Editing a minibinder against a polyketide cyclase family protein

The target is an Actinomycetes protein annotated as polyketide cyclase / dehydrase and lipid transport.

Target sequence: MRLRDTPTVEVTARLACDPERAWALVTDIELPTRADGELQRVEWLDGATGVAMGARFRGYNASPQMGDWHTESEVVEVEDGRRWVWRVGPADAPFALWGFEVDAEGDGTVVRQWAKACPGPSPLTDFISRFPDREAAILEHRTSVWRDGMAANLAVLEQLAD

Starting binder: QEKLELGILGFPFERESGTTVKVIVYYDGDNVEITVADHPDDTNFSPSEAEKIYEKFLKKLKER

Co-folded model of the target and the binder:
């Protein structure tokens, strides 16, 4: 596993609700604060009030390992009722892309969340630069944490959709 | 020094100037790399600061 290949991890769940309900749930940026994860608080920036092209938001994170930190994100893709994508980090050097996707399936809905590790400067790239022969192990651990966090988000969605 | 299993820790640290920075420590085996989160190339810590950072790092490792 190498960062230059922009590794992607994803999780999926089937919700017992219609796609419009699922879309409302996944476009609420406070959703991950309801899961037992790193995100503690989130806020829209610059007068934004919801998911729209170019809308920015800030996440306030905590973990026992890293203490407190914040991230700033920008919405870079919106297909209304179907998918949205946000970039973490600056436009010329993102260090992550994240997305939610919603698809009707029978009388319910399939939701996918995914995350792509990007080579923009971050503690991840600094870690790899100091121990370059450990790149695969560093990436495996980081993407495992992302997968677990996304699984927890989808478990919250399943409860809310019930 | 015990060989450290590959990892990363972050914590706040008050410099002798009175300024608080976030320190990030990367480690693997015998190697420990101490950095400042917003200025990863700025590692000009005094000997006293470096000792205090290392002590805090060891304390946080025990909390894992």
């Amino acid at each position: 596993m190498r960062l230059r290949d922009t590794p992607t991890v994803e999780v999926t769940a089937r919700l017992a609700c219609d796609p419009e309900r699922a879309w409302a749930l996944v476009t609420d940026i406070e959703l991950p604060t309801r899961a037992d994860g790193e995100l503690q608080r989130v806020e829209w920036l610059d007068g934004a009030t919801g998911v729209a092209m170019g809308a920015r938001f800030r996440g306030y994170n905590a973990s026992p390992q890293m203490g407190d930190w914040h991230t700033e994100s920008e919405v870079v893709e919106v297909e209304d009722g179907r998918r949205w994508v946000w970039r973490v980090g600056p436009a010329d050097a993102p260090f992550a892309l994240w997305g939610f996707e919603v698809d009707a399936e029978g009388d319910g809905t399939v939701v996918r969340q995914w995350a792509k590790a990007c080579p923009g400067p971050s503690p991840l790239t600094d870690f790899i630069s100091r121990f370059p022969d450990r790149e695969a192990a560093i990436l495996e651990h980081r993407t495992s944490v992302w997968r677990d966090g996304m699984a927890a988000n989808l478990a919250v969605l399943e409860q809310l959709a019930d | 020094q015990e060989k450290l299993e590959l990892g990363i820790l972050g914590f706040p640290f008050e410099r002798e100037s009175g300024t608080t920075v976030k320190v990030i420590v990367y480690y693997d085996g015998d190697n420990v790399e101490i950095t400042v989160a917003d200025h990863p190339d700025d590692t000009n810590f005094s000997p006293s600061e470096a000792e205090k950072i290392y002590e805090k790092f060891l304390k946080k490792l025990k909390e894992r």

All structures and effects on binding described here come from computational prediction, not laboratory measurement.

How does the I8Y/D28Y candidate bind compared with the parent sequence, here the starting binder?

Result: Much more weakly, by prediction, and with no reliable placement on the target. In the parent, I8 on the first strand rests against target M66 and F127. D28, on the second, lies against target F131 and forms a salt bridge with R134. Tyrosine adds bulk at both sites and removes that negative charge, so either edit could be responsible.

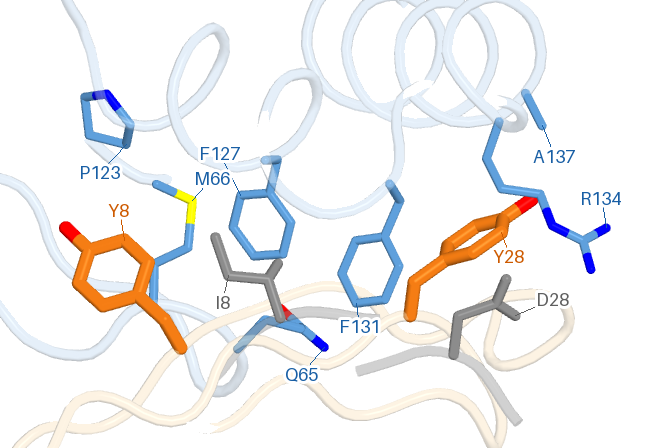
I8Y/D28Y near target M66, F127, F131 and R134, with old side chains gray, new ones orange and target residues blue. Throughout, dashed lines are the polar contacts of just the one model drawn; the description keeps to bonds found in a majority of the models.

Should we expect L6Y/Y26S/E33I to leave binding intact, or change it?

Result: Expect a change, much for the worse, with no settled binding position. The parent's L6 reaches from a loop to target F127, R134, A137 and I138. Its Y26 hydrogen bonds to target D126 while lying against F127, R130 and F131, and its E33 pairs with target R130. Serine is probably too small to cover the surface that Y26 does, though all three edits could contribute.

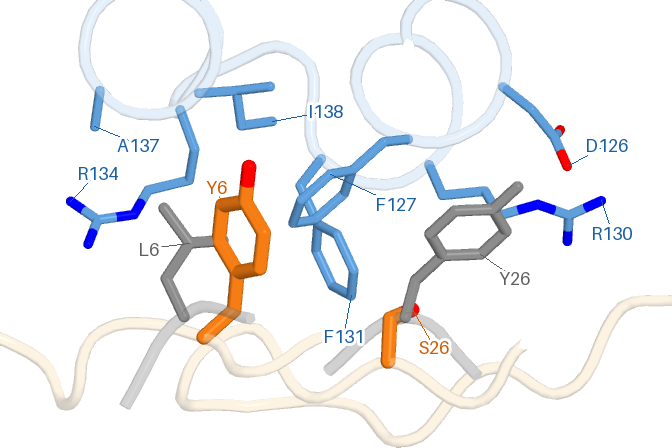
L6Y and Y26S overlaid on the parent's pose, near target D126, F127, F131 and I138.

Would Y26F/D28E bind more weakly than the parent sequence, or more strongly?

Result: Far more weakly, the model predicts, and the complex becomes uncertain. Both edits look mild, but phenylalanine lacks the hydroxyl that bonds to target D126, and glutamate carries its charge one carbon farther out, which may spoil the pairing with target R134. Precise geometry seems to matter at one or both sites.

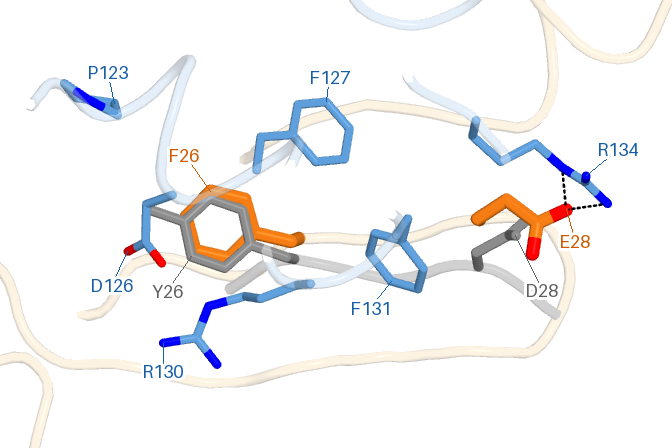
Y26F/D28E beside target D126, F127, F131 and R134.

True or false: L6I/L9Y/Y27E/N31D would outperform the parent sequence.

Result: False, it is predicted to fall far short and cannot be docked reliably. Isoleucine changes the branching at binder position 6, and tyrosine enlarges L9, which meets target Q65. The other edits put acids where Y27 grazes and N31 touches target F131, an aromatic ring unlikely to welcome them.

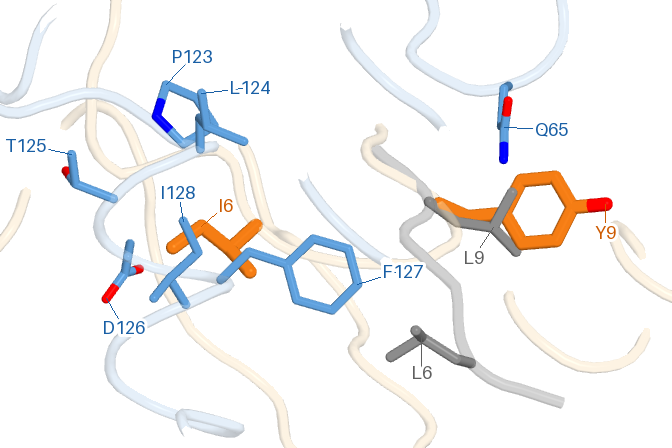
L6I and L9Y overlaid on the parent's pose, with target Q65, P123 and F127.

How does I8M/N31R compare with the parent sequence in binding?

Result: It is predicted to bind more tightly and becomes the new parent. Flexible, nonpolar M8 keeps the contacts with target M66 and F127. On the third strand, R31 still touches target F131 and adds a salt bridge to D133. Binder Y26 gains a hydrogen bond to the backbone of target P123, and binder E33 now reaches F131. These gains apparently outweigh two new like-charge approaches, binder R31 to target R134 and binder D28 to target D133, though neither edit can be credited alone.

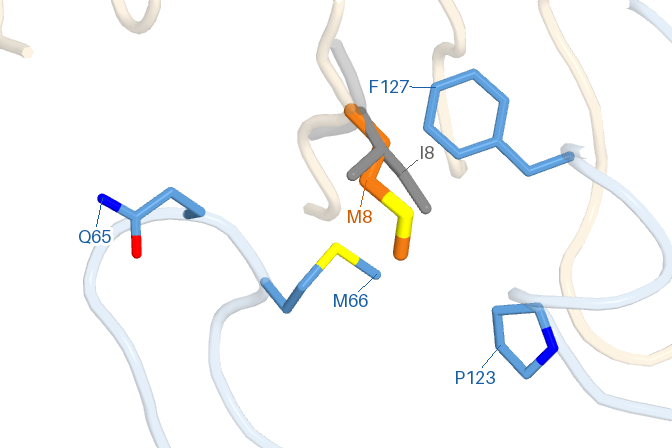
I8M among target Q65, M66, P123 and F127.

Should we expect L6A/M8I/Y26F/T35F to preserve binding, or alter it?

Result: Alter it, with a steep predicted decline and no dependable model of the complex. Alanine removes most of the side chain that meets target F127 and I138, and Y26F again drops the hydroxyl. Binder position 8 reverts to isoleucine, while a large ring replaces T35 beside target R130. The damage cannot be assigned to one edit.

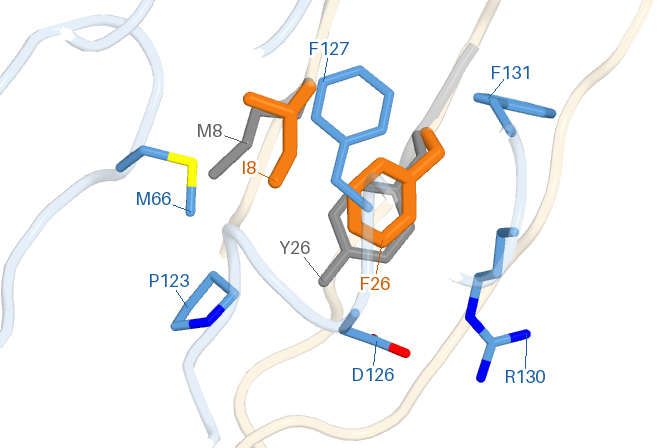
Y26F and M8I overlaid on the parent's pose, near target M66, P123, D126 and F127.

Would L6N/D41N be a weaker binder than the parent sequence, or a stronger one?

Result: Much weaker, according to the model. Of the four target residues that L6 touches, N6 keeps only I138, as might be expected of a polar amide on a largely oily patch. In another binder loop, neutral N41 loses the salt bridge that D41 makes with target R130. Both losses plausibly count.

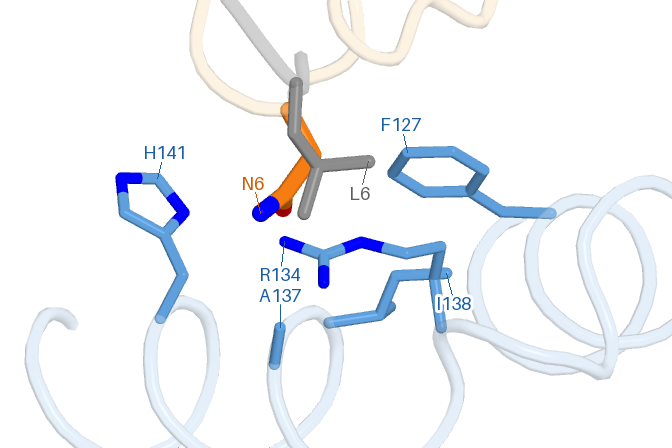
L6N near target F127, R134, A137 and I138.

True or false: G7L/Y26K/D28Y would beat the parent sequence.

Result: False, predicted binding is far poorer and the binder's placement is unresolved. Leucine adds bulk where G7 only brushes target F127. Lysine replaces the Y26 ring with a positive charge near target R130, and D28Y again gives up the salt bridge to target R134.

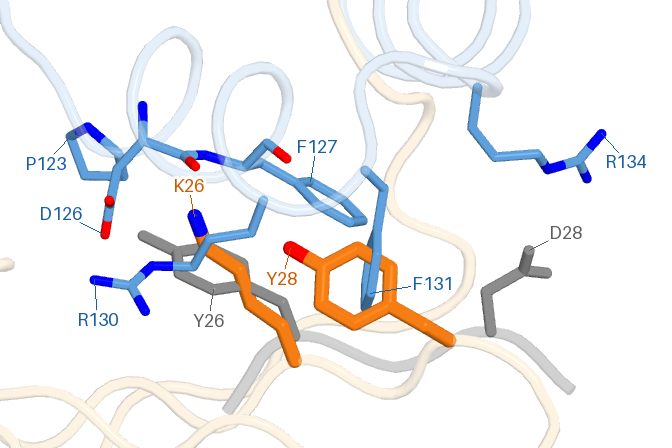
Y26K and D28Y overlaid on the parent's pose, beside target D126, R130, F131 and R134.

How does L6M/Y26R/D41E/K60R bind relative to the parent sequence?

Result: Far more weakly in the prediction, despite some attractive new contacts. R26 forms a salt bridge with target D126, and R60, on the binder's helix, hydrogen bonds to the backbone of target P64. But R26 also puts its charge near target R130, E41 loses the pairing with that same arginine, and M6 no longer touches target R134. The new bonds apparently cannot repay these costs.

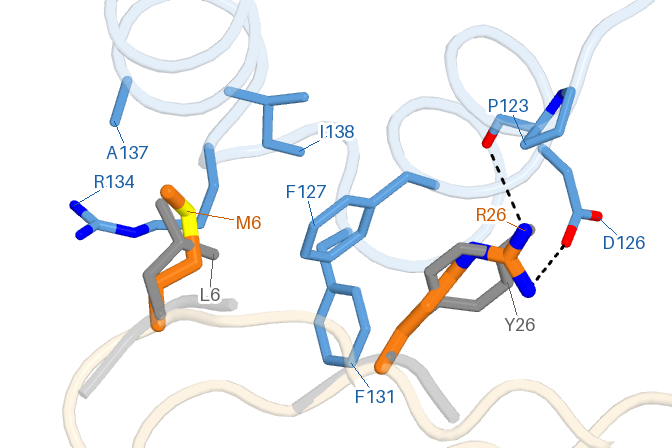
Y26R and L6M with target D126, F127, F131, R134 and I138.

Should we expect binding to hold steady with L9R/P12E/T19E/R64Q, or to shift?

Result: To shift, sharply downward in the model. R9 touches target Q65 as leucine did, Q64 just grazes it, and binder positions 12 and 19 make no lasting contact before or after. Elsewhere, binder R31 loses its salt bridge to target D133, but two like-charge approaches disappear, and binder L6 and D28 gain contacts. These mixed changes do not explain so large a drop.

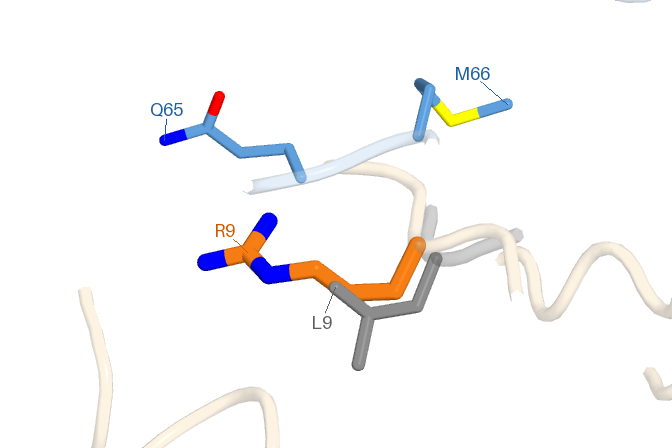
L9R beside target Q65 and M66.

Would L6F/Y26R/R31K/E33H weaken binding relative to the parent sequence, or strengthen it?

Result: Weaken it greatly, the model suggests, leaving no trustworthy arrangement of the two chains. Phenylalanine may crowd the space that L6 fills, and arginine again displaces the Y26 ring. Lysine keeps the charge of R31 but has less reach toward target D133, while histidine gives up the negative charge facing target R130.

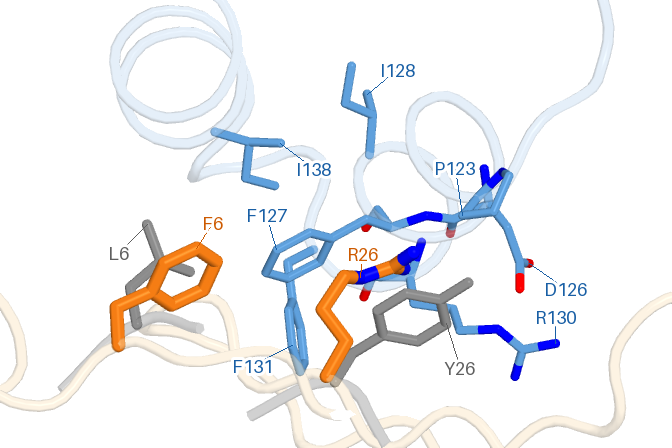
L6F and Y26R overlaid on the parent's pose, near target D126, F127, R130 and I138.

True or false: L6Y/G10V/R31E/P40A would improve on the parent sequence.

Result: False, it is predicted to do much worse, without a clear binding mode. R31E turns the partner of target D133 into a like charge, and L6Y again enlarges the leucine. Valine may disturb the backbone hydrogen bond between binder G10 and target Q65, while alanine trims P40, which sits against target D126.

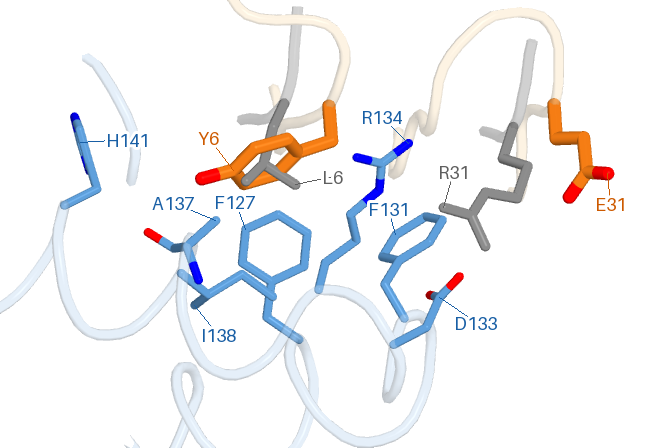
L6Y and R31E near target F127, D133, R134 and I138.

How does L6V/L9N/K22R/E33D fare against the parent sequence?

Result: Its predicted binding is much weaker, although many contacts survive. R22 keeps the lysine's hydrogen bonds to the backbone of target M66 and D68 and adds contact with W69. D33 still pairs with target R130. However, the shorter V6 loses target R134, N9 only skims target Q65 and M66, and binder T35 leaves R130. A looser fit is a plausible cause.

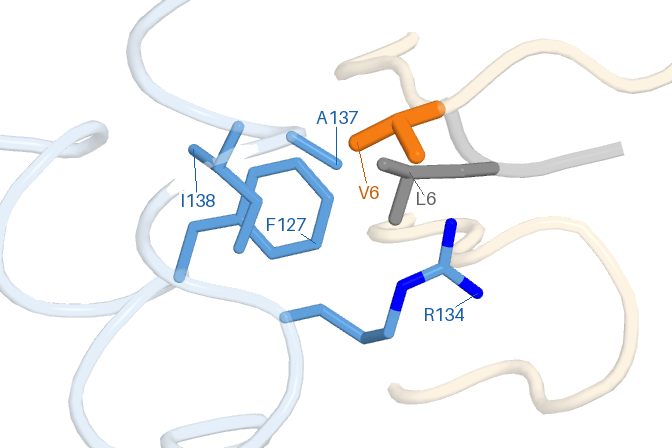
L6V with target F127, R134, A137 and I138.

Should we expect E2P/T35V/P40F/R64Q to leave binding as it is, or change it?

Result: Change it for the better, by prediction, and this candidate becomes the parent. F40 keeps the backbone hydrogen bond to target R130 and extends the loop's contact from D126 to S122 and P123. V35 stays against target R130, binder Q64 hydrogen bonds to target Q65, and P2 makes no lasting contact. Binder M8 now reaches target P123 and binder D42 pairs with R130, while binder Y26 loses its bond to P123 and E33 lies less closely against R130. The wider coverage by F40 may help, but it is not tested alone. R64Q also appeared in a much weaker candidate, so it does not guarantee a gain.

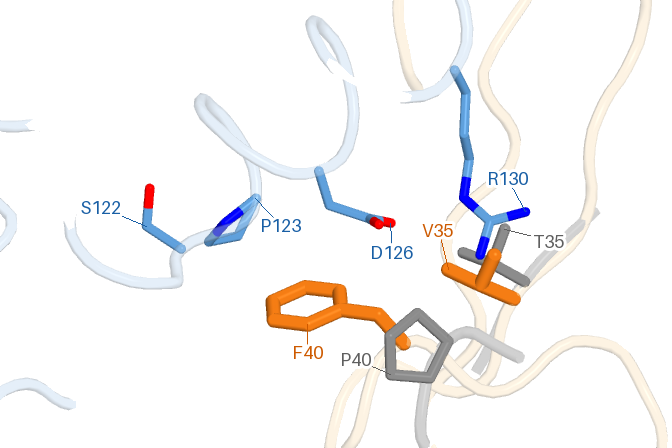
P40F and T35V beside target S122, P123, D126 and R130.

Would K3D/V23I/E33A bind more weakly or more strongly than the parent sequence?

Result: More strongly, the model predicts, so these edits are carried forward. Binder positions 3 and 23 make no lasting target contact, and A33 gives up a salt bridge, now only brushing target R130 and F131. Meanwhile binder D42 settles against R130, and binder Q64 gains a hydrogen bond to the backbone of target P64. Perhaps D42 makes the acid at position 33 dispensable, but the contacts only partly explain the gain.

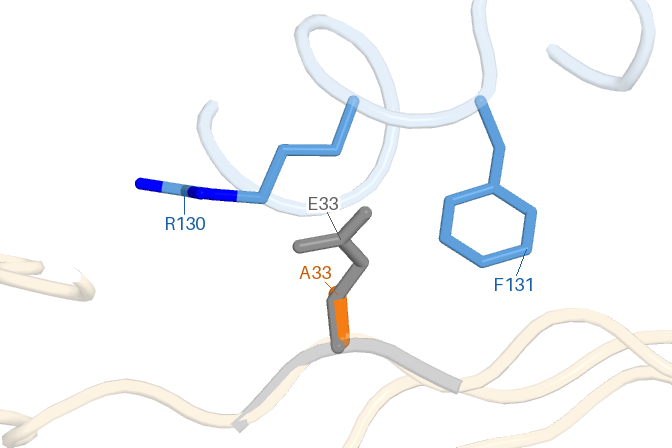
E33A next to target R130 and F131.

True or false: Y27E/D28F/R31Y/K60V would outperform the parent sequence.

Result: False, predicted binding drops far below the parent's, and no convincing complex emerges. D28F and R31Y remove the charges that pair with target R134 and D133. Valine cannot make the hydrogen bond from K60 to the backbone of target P64, and Y27E puts an acid near target F127 and F131. Losing both salt bridges is a likely contributor.

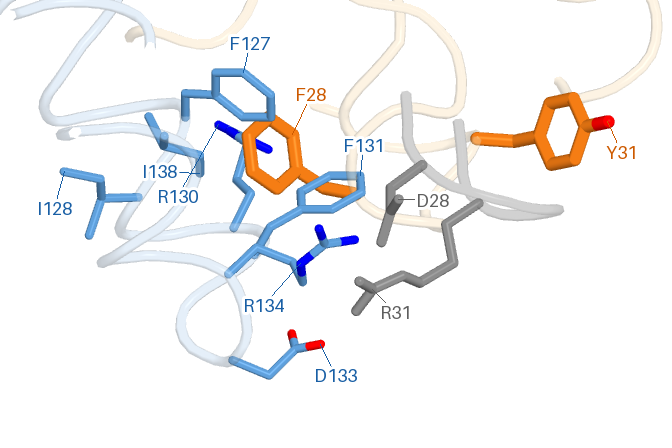
D28F and R31Y overlaid on the parent's pose, near target F131, D133 and R134.

The best design is therefore the K3D/V23I/E33A candidate, which also inherits I8M/N31R and E2P/T35V/P40F/R64Q. It is predicted to bind far better than the starting binder, with a confidently modelled interface.

Final binder: QPDLELGMLGFPFERESGTTVKIIVYYDGDRVAIVVADHFDDTNFSPSEAEKIYEKFLKKLKEQ

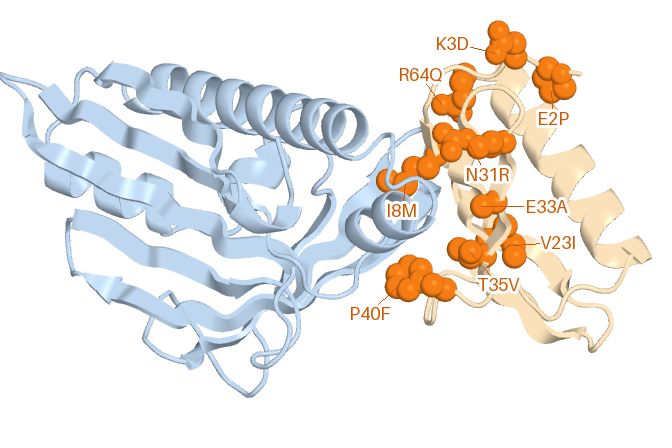
The whole final complex, with the target pale blue, the binder pale orange and side chains that differ from the start as orange spheres.

The predictions favor a nonpolar center over this target's M66, P123, F127, F131 and I138. The binder supplies it with leucine at 6, methionine at 8, isoleucine at 24 and tyrosine at 26, whose hydroxyl also bonds to target D126. Phenylalanine at 40 extends the coverage across target P121 to P123.

Around that center, the predictions favor matched charges: binder D28 for target R134, binder R31 for target D133, and binder D42 for target R130, with small V35 and A33 alongside. The target's P64 to D68 stretch takes hydrogen bonds from the binder's G10 backbone and from K22, K60 and Q64, while binder L9 rests against target Q65.

The edits to avoid, on these predictions, are replacements of binder L6, Y26 or D28, even conservative ones, and probably of L9 or R31. Every candidate that changed one of them fared far worse, although each carried several edits, so the evidence points to these positions without isolating any one of them.